The target is holo-[acyl-carrier-protein] synthase from Fibrobacterota, and the binder is a nanobody.

Target sequence: MIKGIGTDVVEIQRIEKMISNYGDLFLKKVFTEQEMAFCNRMAFPAPHFAGRWAAKEAFYKALPVSCQQHSFWKSIEIIPGEDGRKPVVRIIDEKLKEVLKGESVSSVHVSISHERSICTAVVIIE

Starting binder, the first working design: QVQLQESGGGLVEAGGSLRLSCLGSGLTSSIYRMGWFRQAPGKEREFVASILTKTGGTNYADSVKGRFTISRDNAKNTVYLQMSSLKPEDTAVYYCAGQKLGSSAVWGQGTQVTVSS

Backbone model:
Amino acid sequence: MIKGIGTDVVEIQRIEKMISNYGDLFLKKVFTEQEMAFCNRMAFPAPHFAGRWAAKEAFYKALPVSCQQHSFWKSIEIIPGEDGRKPVVRIIDEKLKEVLKGESVSSVHVSISHERSICTAVVIIE
Amino acid sequence: QVQLQESGGGLVEAGGSLRLSCLGSGLTSSIYRMGWFRQAPGKEREFVASILTKTGGTNYADSVKGRFTISRDNAKNTVYLQMSSLKPEDTAVYYCAGQKLGSSAVWGQGTQVTVSS
């Protein structure tokens, strides 16, 4: 049973401007070290950061209301799956894990897409 | 327009050091991230190091951490890559890249680094 669906859309240039203006002050607030390492290896890191931003926003929107107060930017990380192509949500924060189990959440699905100047993400929580 | 020109490549023995330079000209204020990439024959271009032009934050590939240092001289519009403890597997063409807002980049023509044993 689907417990929630969330979506988010973000302009890639908004993320570029935040990186340009704030650098690691911005990046370290939002992204885990593993996410930063992955994105910074790309020729164009900003779309990859923007996709993860959108995914984190979509995840928050998909959460049961009771879980939302325990979810912060770095409570999850978006990593490549085993095939290296499909992203996967990994829950980092232990309190968030507890409340998700209390709501009988069994799985989290994420899809990220971008086109030229924008990124979109969809999260489904079951 | 932004133009990037690499220099400092050459032949060096394993364990040695080189310093690469990347001189920027034109509207370099539009560049928010500078970096080095490298490409060995028959391989894909790979990330080496980057530096954010405003805040100075740096990132390195795992294969070069502790051996390579990226830095920037704001007054000269120049980015450096100090390479130490060089290994034969560091042999590649090294490219400088600058990233502009709007997901666009400028690339240099590359400089050859060859590490012999």

Everything below about structure or binding is an in silico prediction, resting on how a model scored the interface and not on any measurement.

## Trial 1: Y32→K

It seems that the Y32→K variant would bind the target far less strongly than the working design, by the model's prediction. Residues are numbered straight along each chain, and binder residue 32 lies in CDR1. Its tyrosine had lain against E16, I19 and S20 on a target helix. With lysine there, the model found no pose it could trust, so there were no new contacts to read. A likely reason is that lysine lacks the broad aromatic ring that had covered this mixed patch, and its charge opposite to that of E16 did not make up for the loss. Y32 stayed.

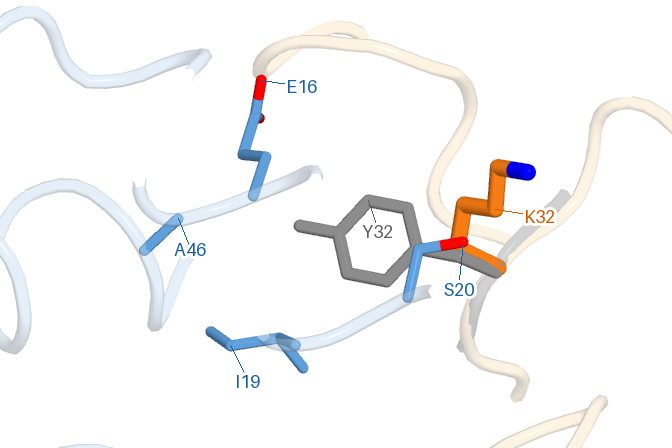
Y32→K laid onto the earlier design's pose, with the old side chain in gray, the new one in orange and target residues E16, I19, S20 and A46 in blue. Only one of the repeated predictions is pictured each time, with dashes for its possible hydrogen bonds; the discussion ignores those that don't recur across predictions.

## Trial 2: Q99→N

The predicted effect of Q99→N on binding, judged against the working design, was a large improvement. Residue 99 is in CDR3. The glutamine side chain had hydrogen-bonded to the backbone of target A43 and rested on F44. Asparagine, one carbon shorter with the same amide group, kept the hydrogen bond and gave up F44. Elsewhere, Y32 gained a hydrogen bond to E16, R33 gained one to the backbone of M42, and S104 settled on F44. Against that, L52 lost I19, A105 lost F44, and the backbone of S103 lost its hydrogen bond to E16. The shorter amide perhaps suited the space beside A43 better, though the mixed contacts do not prove it. N99 was carried forward.

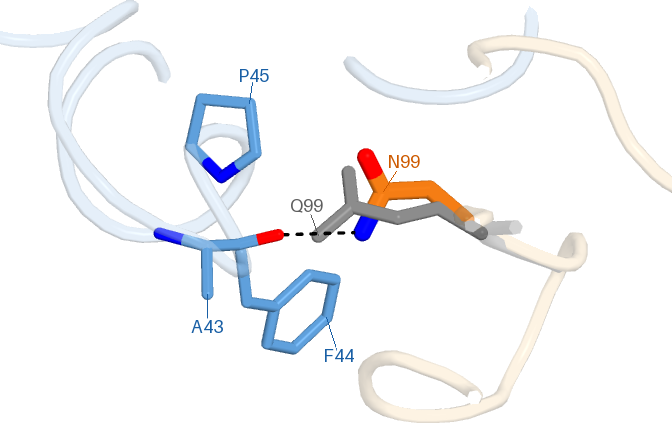
Q99→N, with target residues A43, F44 and P45.

## Trial 3: R33→K

In the model, the binder carrying R33→K bound far less favorably than the working design. R33, in CDR1, had hydrogen-bonded through its side chain to the backbone of target N40 and M42 while lying against P45. Lysine kept the positive charge but made just one hydrogen bond, to N40, and lost both M42 and P45. S104 also came away from F44. The replacement suggests that charge alone was not enough: arginine has more hydrogen-bonding groups than lysine, and this stretch of exposed backbone seemed to use them. R33 stayed.

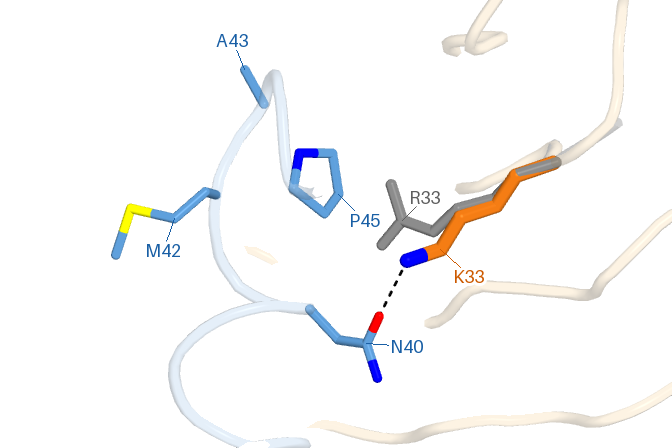
R33→K, with target residues N40, M42, A43 and P45.

## Trial 4: K100→P

It seems that the K100→P variant would bind the target more strongly than the working design, again as a prediction. Residue 100 is in CDR3, and both lysine and proline came only marginally close to target E16. The changes appeared elsewhere, in CDR2: L52 regained I19, and T55 now rested on Y22 and G23. S104 lost F44. Nothing residue 100 itself touched explains the gain; proline is stiffer than lysine, which may have steadied the loop. P100 joined N99 in the working design.

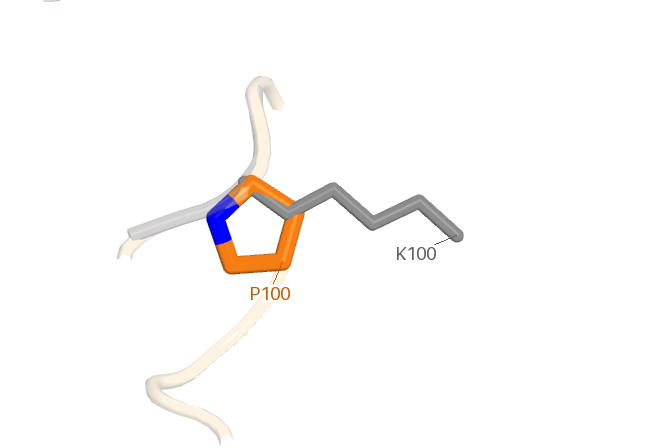
K100→P, where no target residue is close enough to be drawn.

## Trial 5: L101→T

The predicted effect of L101→T on binding, judged against the working design, was neutral. L101, in CDR3, had lain against target E16 and K17. The smaller, more polar threonine touched Q13 instead. One modest contact patch was exchanged for another on a polar surface, which may be why little changed. The working design kept L101.

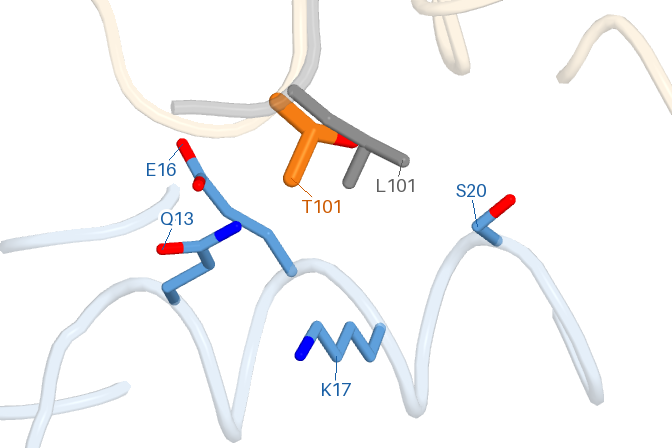
L101→T, with target residues Q13, E16, K17 and S20.

## Trial 6: T53→I + N99→K + S103→G + A105→V

In the model, the binder carrying T53→I + N99→K + S103→G + A105→V bound far less favorably than the working design. Residue 53 is in CDR2 and had no steady contact before or after; the other three are in CDR3. K99 formed a salt bridge with target E16 but gave up the hydrogen bond to the backbone of A43. G103 lost the slight touches S103 had made on E16 and F44, while V105 gained F44. K54 picked up a hydrogen bond to N21. Y32, however, lost I19, and R33 lost its hydrogen bonds to the backbone of both N40 and M42. The new salt bridge apparently did not repay those losses, but four replacements came together and none can be singled out. None was kept.

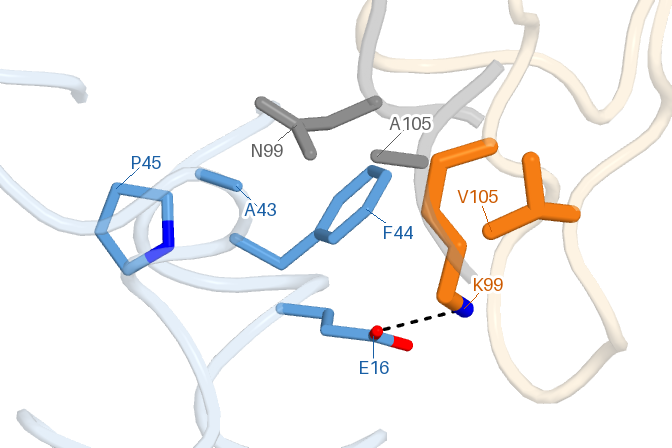
N99→K and A105→V, with target residues E16, A43, F44 and P45.

## Trial 7: Y32→L + G57→D + N59→T + N99→L

It seems that the Y32→L + G57→D + N59→T + N99→L variant would bind the target far less strongly than the working design, in the model's estimate. Before the change, Y32 hydrogen-bonded to E16 and covered I19 and S20, N59 in CDR2 hydrogen-bonded to N40, and N99 held the backbone of A43. G57, also in CDR2, sat close to D24 with little contact. The model could not place the variant reliably, so the new side chains have no contacts to report. Leucine cannot hydrogen-bond through its side chain, so the changes at 32 and 99 probably cost something, but the trial does not separate the four. The working design was unchanged.

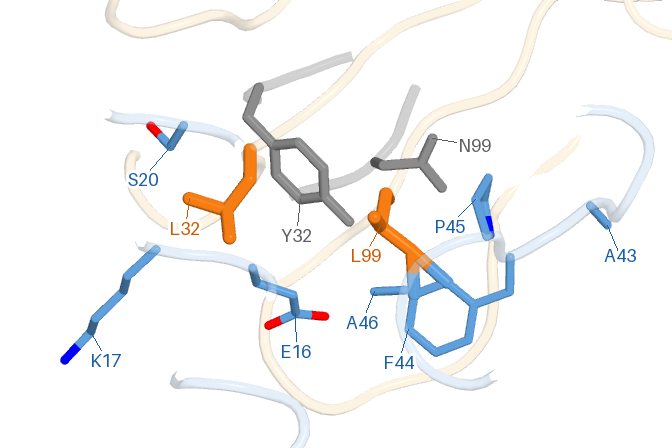
Y32→L and N99→L, with target residues E16, K17, S20, A43, F44, P45 and A46.

## Trial 8: I31→V

The predicted effect of I31→V on binding, judged against the working design, was neutral. I31 is in CDR1, beside Y32, but had no steady contact with the target, and neither did the valine. Both are greasy side chains of similar size, so a small effect is unsurprising. I31 stayed.

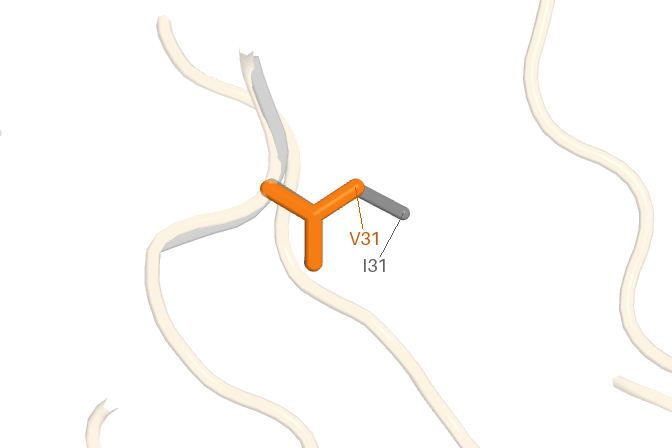
I31→V, where no target residue is close enough to be drawn.

## Trial 9: L101→W

In the model, the binder carrying L101→W bound less favorably than the working design. This was the CDR3 position where threonine had made little difference. Tryptophan kept K17, lost E16 and reached S20. Its large aromatic surface perhaps found too little greasy surface to cover among these polar residues. L101 stayed.

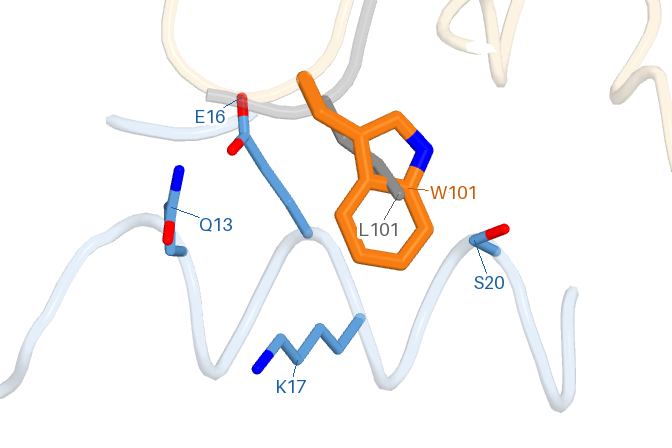
L101→W, with target residues Q13, E16, K17 and S20.

## Trial 10: I31→L + T53→I + N99→Q + P100→K

It seems that the I31→L + T53→I + N99→Q + P100→K variant would bind the target far less strongly than the working design, as predicted. Two of these replacements restored the starting residues at 99 and 100. Q99 still hydrogen-bonded to the backbone of A43, K100 came no closer to E16 than P100 had, and residues 31 and 53 remained without steady contacts. The backbone of S103 gained a hydrogen bond to E16 and A105 gained F44, but R33 lost the backbone of M42 and W107 lost A43. The result agrees with trials 2 and 4, where leaving Q99 and K100 behind had helped, though it cannot apportion the loss. N99 and P100 stayed.

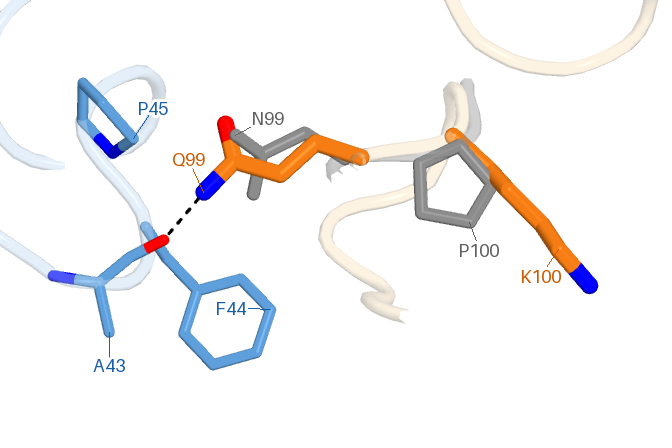
N99→Q and P100→K, with target residues A43, F44 and P45.

## Trial 11: Y32→E + R33→E + P100→G + S103→N

The predicted effect of Y32→E + R33→E + P100→G + S103→N on binding, judged against the working design, was a large reduction. Y32 and R33 had supplied much of the CDR1 contact, on E16, I19 and S20 and on N40, M42 and P45 respectively. P100 and S103 had contributed only slight touches. No dependable pose emerged for the variant. Glutamate at 32 would bring a negative charge toward the negative E16, a plausible part of the trouble, but the four changes were not tested apart. All were dropped.

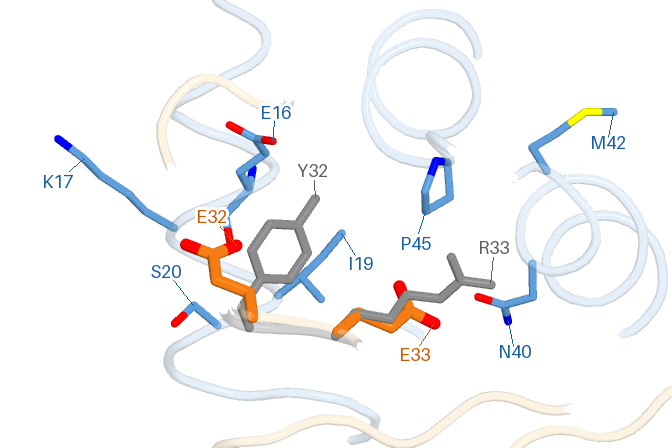
Y32→E and R33→E laid onto the earlier design's pose, with target residues E16, K17, I19, S20, N40, M42 and P45.

## Trial 12: T28→V + T53→I + N99→K + A105→V

In the model, the binder carrying T28→V + T53→I + N99→K + A105→V bound less favorably than the working design. Residues 28, in CDR1, and 53 had no steady contact either way. K99 again exchanged the hydrogen bond to the backbone of A43 for a salt bridge with E16, this time also resting on F44. V105 lay against A43 and F44, and R33 gained a hydrogen bond to the backbone of A43. T55 lost Y22 and G23. As in trial 6, the salt bridge did not bring a net gain, though the blame cannot be fixed on K99. The working design kept N99.

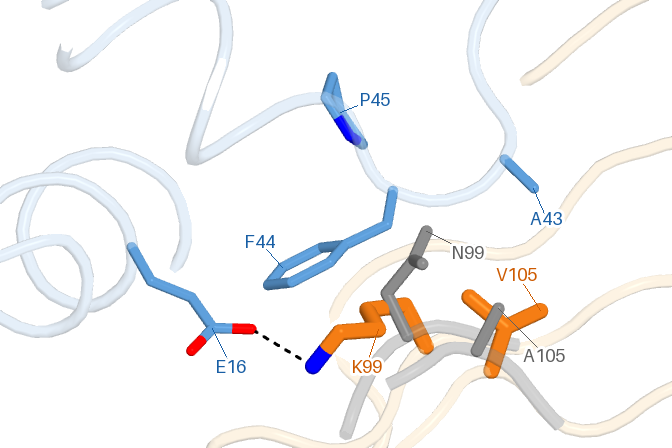
N99→K and A105→V, with target residues E16, A43, F44 and P45.

## Trial 13: S103→G

It seems that the S103→G variant would bind the target about as strongly as the working design, on the model's prediction. The CDR3 serine had only grazed E16 and F44, and glycine still grazed F44. With so little contact at stake, removing the small side chain probably cost little. S103 stayed.

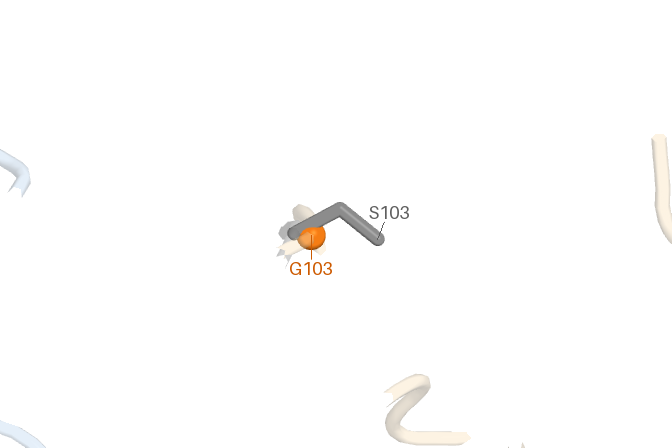
S103→G, where no target residue is close enough to be drawn.

## Trial 14: K54→R

The predicted effect of K54→R on binding, judged against the working design, was neutral. K54, in CDR2, had come near S20 and N21 without a firm contact. Arginine, equally positive, hydrogen-bonded to N21, while neighboring T55 lost Y22. The gain and the loss may have roughly canceled. K54 stayed.

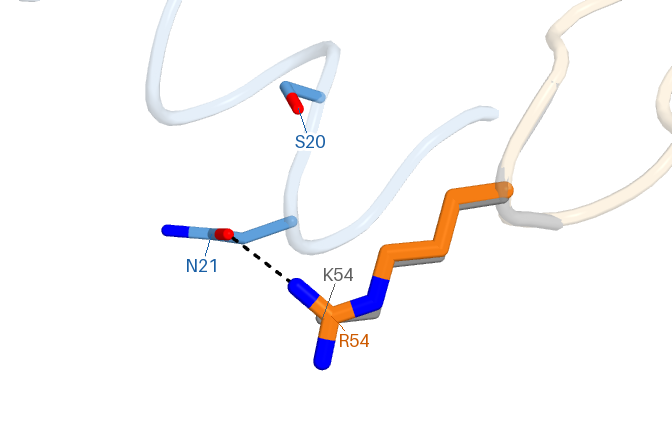
K54→R, with target residues S20 and N21.

## Trial 15: T53→I + G57→D + L101→T + A105→V

In the model, the binder carrying T53→I + G57→D + L101→T + A105→V bound more favorably than the working design. D57 hydrogen-bonded to the backbone of D24 and lay against it, despite the like charge nearby. T101 moved from E16 and K17 to Q13, as in trial 5. I53 still had no steady contact, and V105 only grazed A43, as A105 had. K54 gained a hydrogen bond to N21 and S104 regained F44, while F47 lost N40. L101→T had been neutral alone, so the gain probably owes something to the other changes or to the combination; the new contacts at D57 are suggestive, not proof. All four were carried forward.

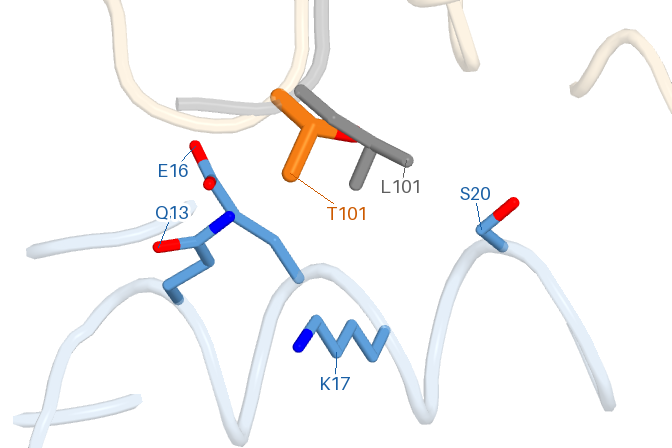
L101→T, with target residues Q13, E16, K17 and S20.

## The final design

The best design overall was the one from trial 15, carrying T53→I, G57→D, Q99→N, K100→P, L101→T and A105→V. It was predicted to bind far more strongly than the starting binder.

Final binder sequence: QVQLQESGGGLVEAGGSLRLSCLGSGLTSSIYRMGWFRQAPGKEREFVASILIKTGDTNYADSVKGRFTISRDNAKNTVYLQMSSLKPEDTAVYYCAGNPTGSSVVWGQGTQVTVSS

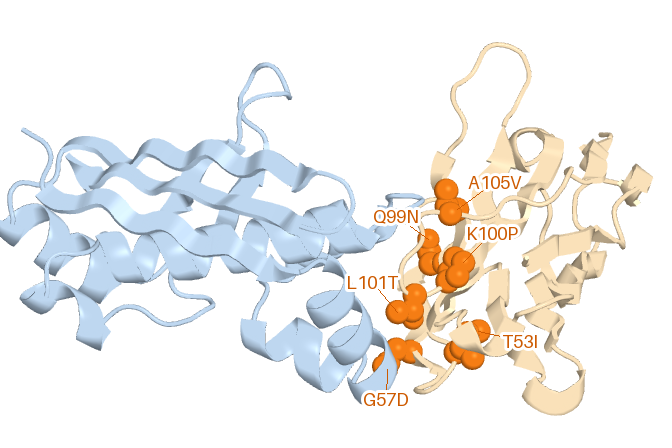
The whole final complex, with the target in pale blue, the binder in pale orange and the side chains that differ from the start as orange spheres.

## What this target wants from a binder

The predictions favor an aromatic residue with a hydrogen-bonding group at 32, where tyrosine covers E16, I19 and S20. Lysine alone did badly there, and leucine and glutamate did badly in combinations. At 33 they favor arginine, which holds the backbone of N40 and M42; lysine fell well short. At 99 they favor a short amide that reaches the backbone of A43. Asparagine clearly surpassed glutamine, and variants with lysine or leucine there also lost ground, though always with other changes.

Position 100 favored proline over lysine for reasons the contacts leave open. Position 101 tolerated leucine or threonine, but bulky tryptophan was worse. An aspartate at 57 may help by holding the backbone of D24, yet it appeared in one poor combination and one good one, so it deserves a test alone. Positions 31, 54 and 103 tolerated close or smaller replacements. Above all, the predictions advise against giving up Y32, R33 or N99 for a new charge near E16, even one that forms a salt bridge.